Editing a minibinder against a DUF1353 protein

The starting design is a 65-residue minibinder that lays two helices and part of a sheet against a mostly helical face of its target, a DUF1353 domain-containing protein from Hyphomicrobiales.

The target sequence is: MADKKSFMKIALTPTRDIISPPVPIVPFADWDYYYTTKSLEWRADKGIAMEPVAVSVPAGFVTDLASIPPEFWSGLPPAARYSYPAIVHDYLYWFQPCKREEADGVLKAAMADMKVSSATAFIIYQAVRLGGGRAWDANATMRDAGERRVLCKYPSDVATTWNQWKQQPNVFTPE

The starting binder is: MIKLRFTNAEGKEYIVEANLDEQIAKFDKDSKDEELNEEGATALKAILEEAEKKLGPFKLEVIEQ

In silico complex, binder last:
Amino acid sequence: MADKKSFMKIALTPTRDIISPPVPIVPFADWDYYYTTKSLEWRADKGIAMEPVAVSVPAGFVTDLASIPPEFWSGLPPAARYSYPAIVHDYLYWFQPCKREEADGVLKAAMADMKVSSATAFIIYQAVRLGGGRAWDANATMRDAGERRVLCKYPSDVATTWNQWKQQPNVFTPE
Amino acid sequence: MIKLRFTNAEGKEYIVEANLDEQIAKFDKDSKDEELNEEGATALKAILEEAEKKLGPFKLEVIEQ
């Protein structure tokens, strides 16, 4: 059963062979959405012509990690090396400050920064080129409808779901 | 050659070796060849479809040499 909830439980549960993800993220109770607890920064290498040249993901960013097609969720180990690039990529897929192709290029560059092998990075990149348009369009629709994804207050109760929390007053960073 | 291991929930495996070396090499060089990128995506889609036909839902692992 290769669903997101099961994959994320495995990825977030330490074992002898798997250490916690390098970016501290916290799941909401349903394990469908997650929020970052620290900011993340990515920057292109000097001399590389890219758009954007830098990405800053704020702490409190809420994501479902859906910009990467589910086939990778089911078939890839929960590898800490691509969780950082995936979060940067999901941020770009939510806020869309650039073209989708450009966001996918950032994913490629970030995977190289994290020393993801060329074969693995190629497979992930092609997967997002092939299947990422659906998530991109869905995100645009949700954002235009008013959905917010940057928290300024975090839930303290482990039973809190994303649906419950997003309805609380004053939990999102002012726009 | 790239080696892909597909495994379903019942433990059945399907292993594919695919010749994507040219596409991976040009991907590594940061080539902006859009036709080659589309060729890589098409080849990957075909492999995933065959794996689903053989196994149903699966996990995918890229095998490093």

The centre of the site is the target helix running from Ser118 to Leu130. From the binder's first helix, Gln23 and Ile24 meet target Phe122, as does Leu20 from the loop just before it, and Phe27 settles among target Lys108, Ala121, Phe122 and Tyr125. Binder Ile2, Leu44 and Val62 gather around target Ile123, while Phe58 and Leu60 reach target Glu71 and Phe72 on another helix. Binder Asp28 hydrogen-bonds to target Ser118, and Glu64 to target Ser117 and Thr120.

No affinity measurements lie behind this account; the structures and the outcomes are all computed predictions. Each candidate is made from the best design so far, the parent, and compared with it.

The first candidate carries A41N, and its predicted binding stays level. Ala41, in the binder's second helix, only grazes target Gln126 and Leu130. The longer asparagine rests properly against Leu130, but a small polar group beside a leucine apparently adds little. The parent is unchanged.

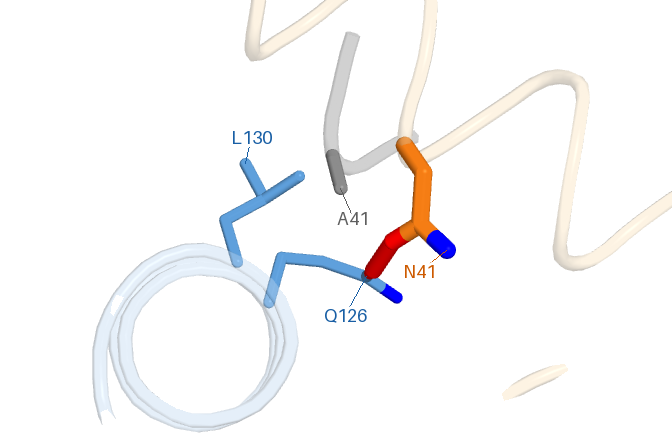
A41N beside target Gln126 and Leu130, with the old side chain in gray, the new one in orange and the target's residues in blue. Throughout, dashed lines are the polar contacts of just the one model drawn; the description keeps to bonds found in a majority of the models.

The sequence containing E64Q is predicted to bind about as tightly as the parent. Glu64, near the binder's C terminus, loses its hydrogen bonds to target Ser117 and Thr120, and the glutamine just brushes Ser117. Elsewhere, binder Ala41 moves against target Leu130. Either those bonds are worth little or the new contact offsets them. The edit is not kept.

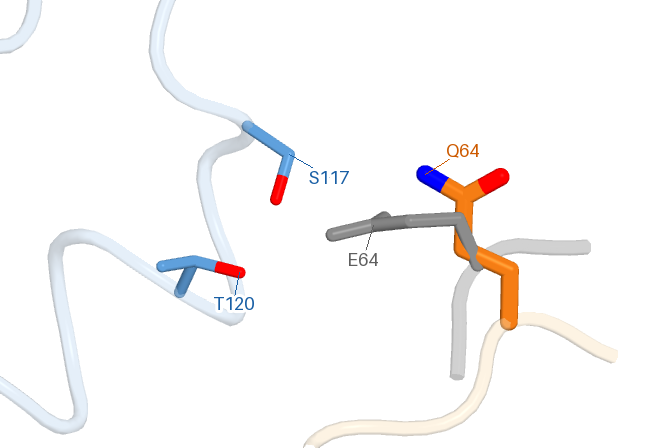
E64Q with target Ser117 and Thr120.

With L20F, modelled binding comes out weaker than for the parent. Leu20 lies against target Phe122, and an aromatic ring might seem a natural partner there, but the candidate cannot be placed on the target with confidence. That leaves no reliable contacts to explain the loss, and Leu20 stays.

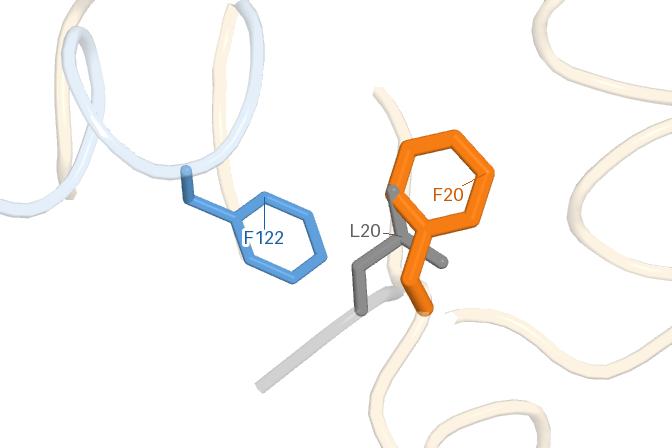
L20F with target Phe122.

I2F leaves the predicted interaction undisturbed. Ile2, on the binder's first strand, touches target Ile123, and phenylalanine keeps that contact while extending to Ala119. There seems to be room for a larger hydrophobic residue but no reward for it, so the parent stands.

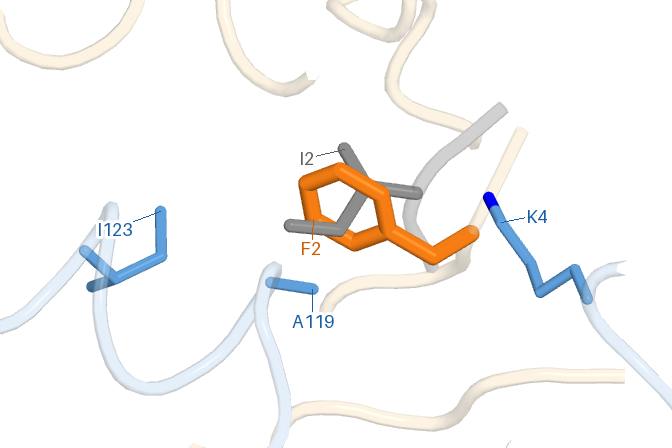
I2F with target Lys4, Ala119 and Ile123, the old binder laid onto the new pose.

The calculations indicate that F27V strongly disfavors complex formation. In the parent, the Phe27 ring lies among target Lys108, Ala121, Phe122 and Tyr125, and its backbone hydrogen-bonds to Lys108. The valine candidate has no dependable pose. A short, branched side chain probably cannot fill the space the ring occupies, and valine is also less comfortable in a helix. Phe27 is retained.

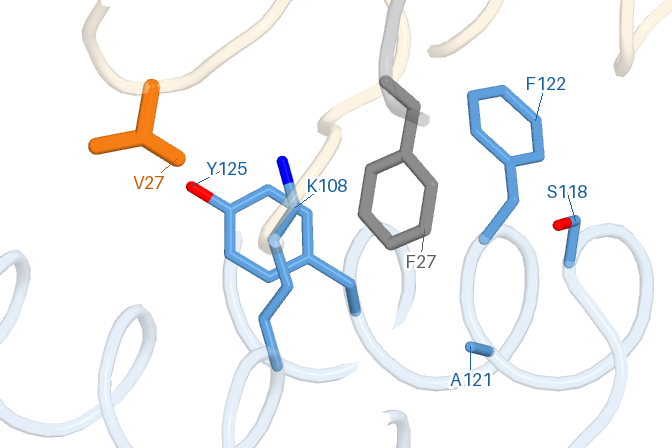
F27V with target Lys108, Ser118, Ala121, Phe122 and Tyr125, the variant laid onto the earlier design's pose.

Given L36D and A41Q together, predicted binding rises. Both sit in the binder's second helix. Position 36 makes no lasting contact with the target as either leucine or aspartate. Gln41, where alanine hardly reached, lies along target Arg129 and Leu130 and makes a backbone hydrogen bond to Gln126. Glutamine is a methylene longer than the asparagine tried earlier, which may let it cover more of this partly polar surface. Still, Asp36 could act indirectly through the binder's fold or charge, so neither edit can take the credit alone. This candidate becomes the parent, and in its model binder Leu4 also touches target Ile123, while binder Asp30 forms a salt bridge with target Lys108.

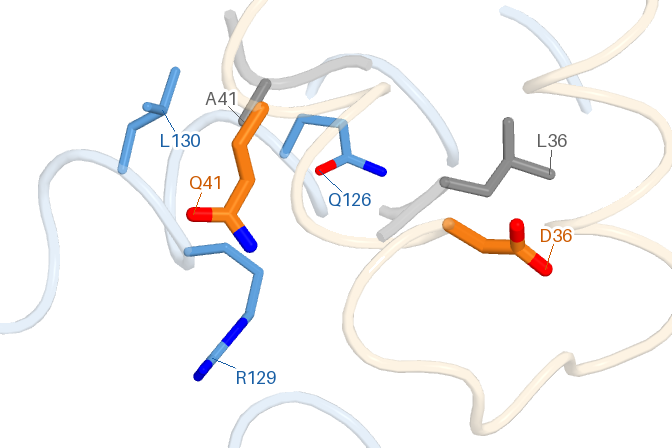
A41Q and L36D, with target Gln126, Arg129 and Leu130.

The candidate containing E64R is expected to bind more loosely. The glutamate's hydrogen bonds to target Ser117 and Thr120 disappear, and arginine finds nothing lasting in their place. Since glutamine gave up the same bonds in the earlier parent at no evident cost, their loss is unlikely to be the whole explanation. More probably a long, positive side chain is ill suited to the start of the target helix, where the helix dipole tends to favor negative charge. Glu64 stays.

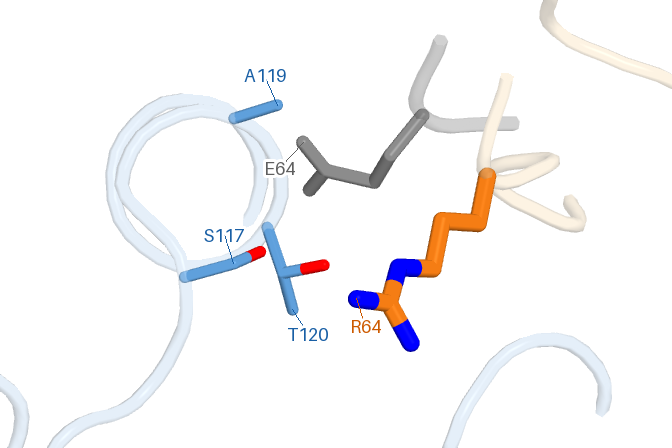
E64R with target Ser117, Ala119 and Thr120.

With L4K and F27Y, computed binding comes out far weaker than for the parent, and the model settles on no trustworthy arrangement. L4K puts a charge on the binder's first strand where leucine met the hydrophobic target Ile123. F27Y keeps the ring that lies against target Phe122 and Tyr125 but adds a hydroxyl, which needs both room and a polar partner. Either could be harmful, and this candidate cannot separate them. Both are discarded.

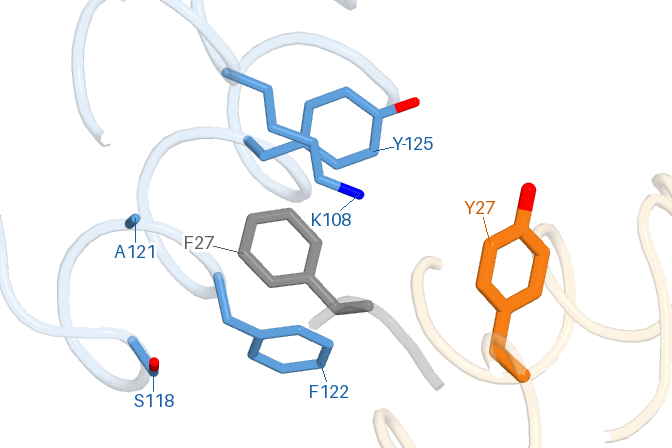
F27Y with target Lys108, Ser118, Ala121, Phe122 and Tyr125, the variant laid onto the earlier design's pose.

L44Q combined with E64D severely undermines the predicted interaction, again leaving the pose uncertain. In the parent, Leu44 reaches from the second helix to target Ile123, Gln126 and Leu130, so glutamine would bring a polar amide into a largely greasy contact. Aspartate keeps the charge of Glu64 but may be too short for target Ser117 and Thr120. The mild response to E64Q makes Leu44 the more tempting explanation, though that is only an inference. Neither edit is carried forward.

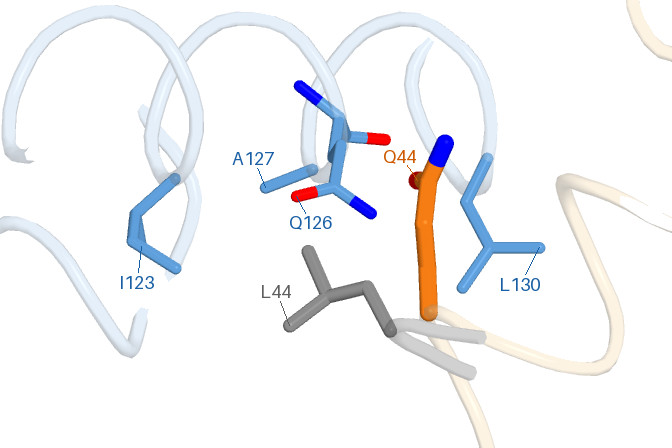
L44Q with target Ile123, Gln126, Ala127 and Leu130.

In the calculations, P57E is neutral toward complex formation. Position 57 lies in the loop before the binder's third strand, and neither proline nor glutamate engages the target consistently. A more flexible, charged residue is apparently tolerated at this peripheral spot, but the parent remains as it is.

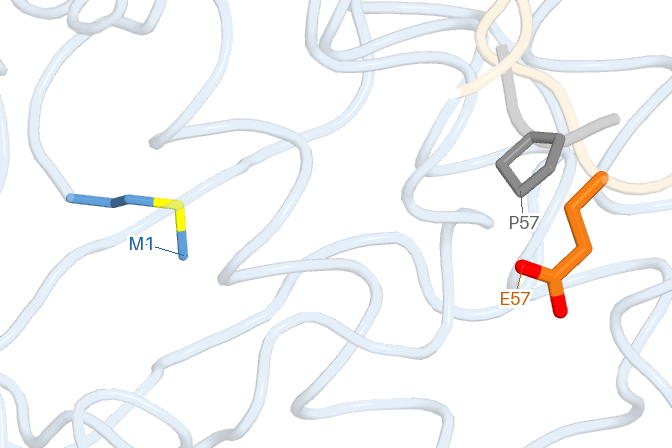
P57E with target Met1.

Given F27V and Q41H, predicted binding drops sharply. This time the valine can be placed: it keeps the backbone hydrogen bond to target Lys108 and still touches Lys108, Phe122 and Tyr125, but no longer reaches Ala121. His41 merely skims target Gln126, giving up the glutamine's hydrogen bond and its contact with Arg129 and Leu130. The salt bridge from binder Asp30 to Lys108 also goes. F27V alone was very damaging in the earlier parent, so it could account for this result, and the histidine's share is unknown. The pair is set aside.

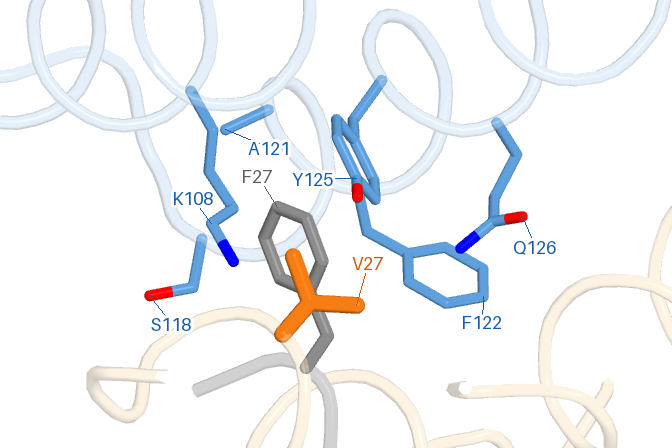
F27V with target Lys108, Ser118, Ala121, Phe122, Tyr125 and Gln126.

The sequence containing L4H is predicted to bind much more loosely. Leucine offered target Ile123 a purely nonpolar surface, whereas histidine brings a rigid polar ring, and no convincing pose emerges. Here the edit stands alone, and together with the candidate containing L4K it suggests that position 4 needs to be hydrophobic, whether for the interface, the binder's own core or both. Leu4 stays.

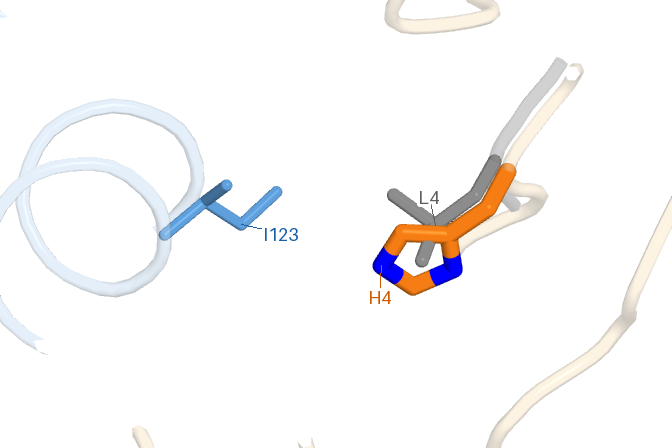
L4H with target Ile123.

With Q23I and L60I, modelled binding comes out weaker than for the parent. Ile23 touches target Phe122 as the glutamine did. Ile60, on the third strand, keeps the leucine's contact with target Phe72, and its backbone gains hydrogen bonds to Ser74 and to the backbone of Glu71. Binder Val62 and Glu64 also pick up target Ala119. Against that, binder Leu44 leaves target Ile123 and the salt bridge from binder Asp30 to target Lys108 breaks. The binder may have shifted, trading central packing for contacts at the edge, but which edit is responsible is unclear. Neither is kept.

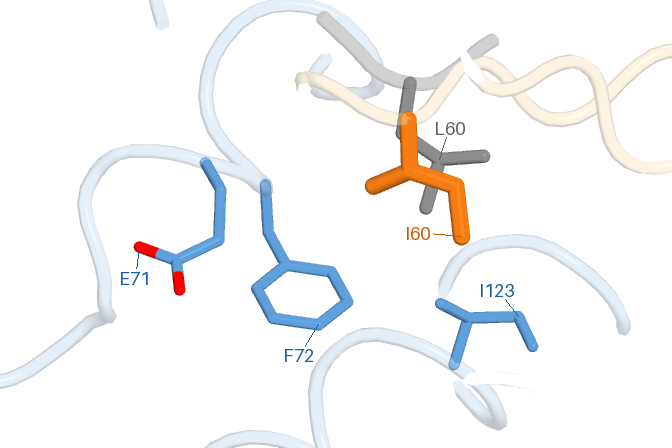
L60I with target Glu71, Phe72 and Ile123.

L20F, now made in the parent carrying Asp36 and Gln41, leaves the predicted interaction essentially intact. Leu20 only just reaches target Phe122 in this background, while the ring lies against both Phe122 and Ile123. Binder Glu64 gains target Ala119, but Gln41 loses its hydrogen bond to target Gln126 and its contact with Arg129. Gains and losses may cancel. The same edit was unfavorable earlier, so its effect seems to depend on the background, and again it is not adopted.

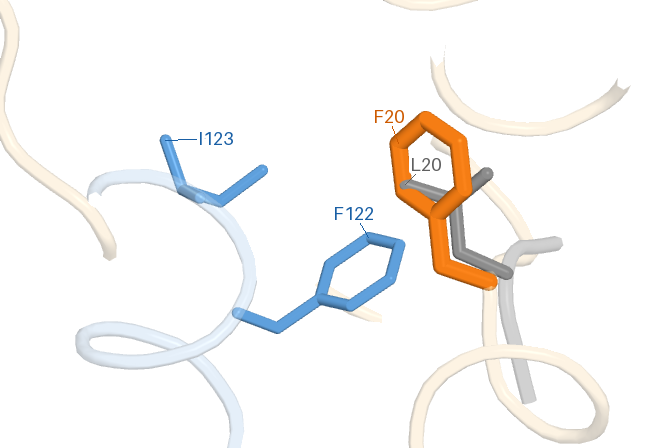
L20F with target Phe122 and Ile123.

The calculations find I2F neutral toward complex formation in this parent too. Ile2 already reaches both target Ala119 and Ile123 here, and phenylalanine meets the same residues. With no new surface engaged, the extra bulk appears to buy nothing, and Ile2 remains.

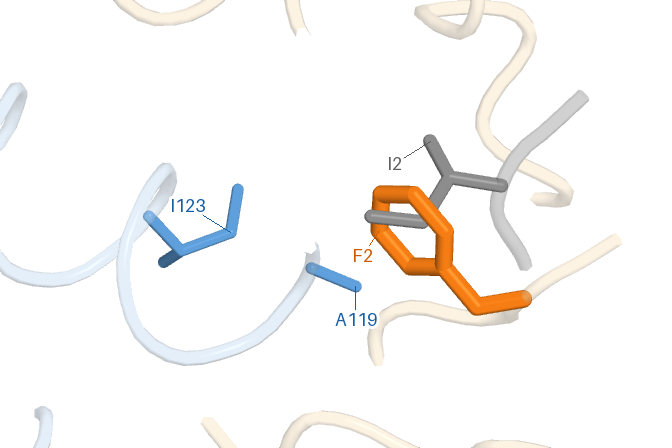
I2F with target Ala119 and Ile123.

Given K32F, predicted binding rises. Lys32, in the loop between the binder's helices, has no persistent contact with the target, whereas phenylalanine lies against target Tyr125. Binder Asn37 also gains a hydrogen bond to target Gln126. The improvement comes despite the loss of the salt bridge from binder Asp30 to target Lys108, and of Gln41's links to target Gln126 and Arg129. The likely reason is that the new ring extends the aromatic cluster formed by binder Phe27 with target Phe122 and Tyr125, burying more nonpolar surface. Removing a positive charge near Lys108 may help as well. The edit is kept.

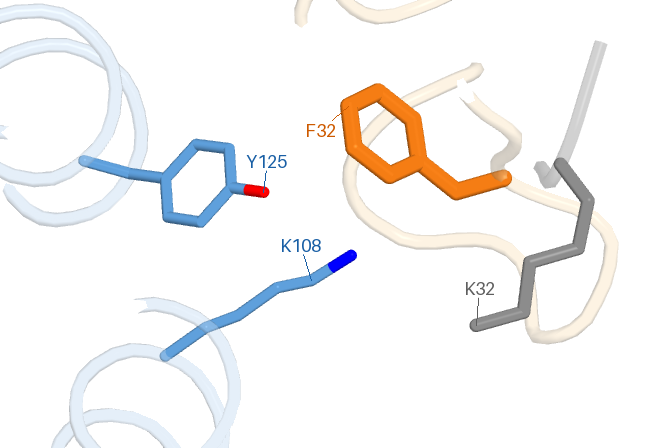
K32F with target Lys108 and Tyr125, the old binder laid onto the new pose.

The best design overall thus carries K32F, L36D and A41Q. It is predicted to bind far better than the starting design, and its interface is modelled with confidence.

Its sequence is: MIKLRFTNAEGKEYIVEANLDEQIAKFDKDSFDEEDNEEGQTALKAILEEAEKKLGPFKLEVIEQ

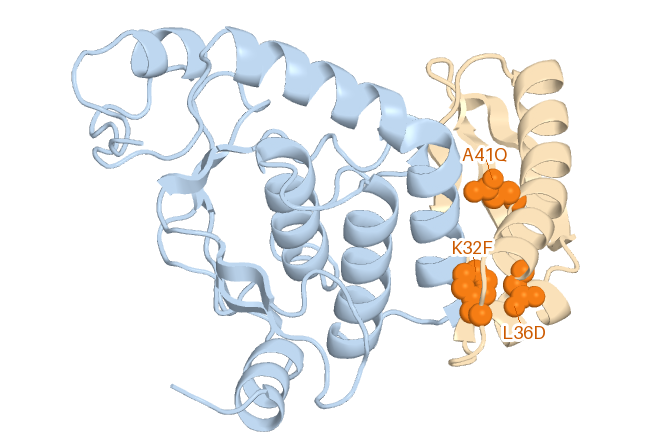
The whole final complex, with the target in pale blue, the binder in pale orange and the side chains that differ from the start as orange spheres.

For this target, the predictions favor a binder that covers Phe122, Ile123 and Tyr125 with nonpolar side chains. On the binder, that means phenylalanine at 27, a second ring at 32 against target Tyr125, and leucine at 4 against target Ile123. Ile24, Leu44 and Val62 complete the central contact, and Leu48 and Leu60 cover target Phe72, although none of these was tested alone. Glutamine at 41, beside target Leu130, is favored in company with Asp36. Position 64 accepts glutamate or glutamine near target Ser117 and Thr120, while phenylalanine at 2 or 20 and glutamate at 57 offer no predicted gain.

The predictions argue against shrinking Phe27, making position 4 polar or placing arginine at 64, and less firmly against a polar residue at 44. Binder Glu34 ends up close to the like-charged target Glu101, a possible repulsion that remains untested. Hydrogen bonds and salt bridges around the rim can be lost without a predicted penalty, so the models put well-fitted hydrophobic contact along the target's central helix first.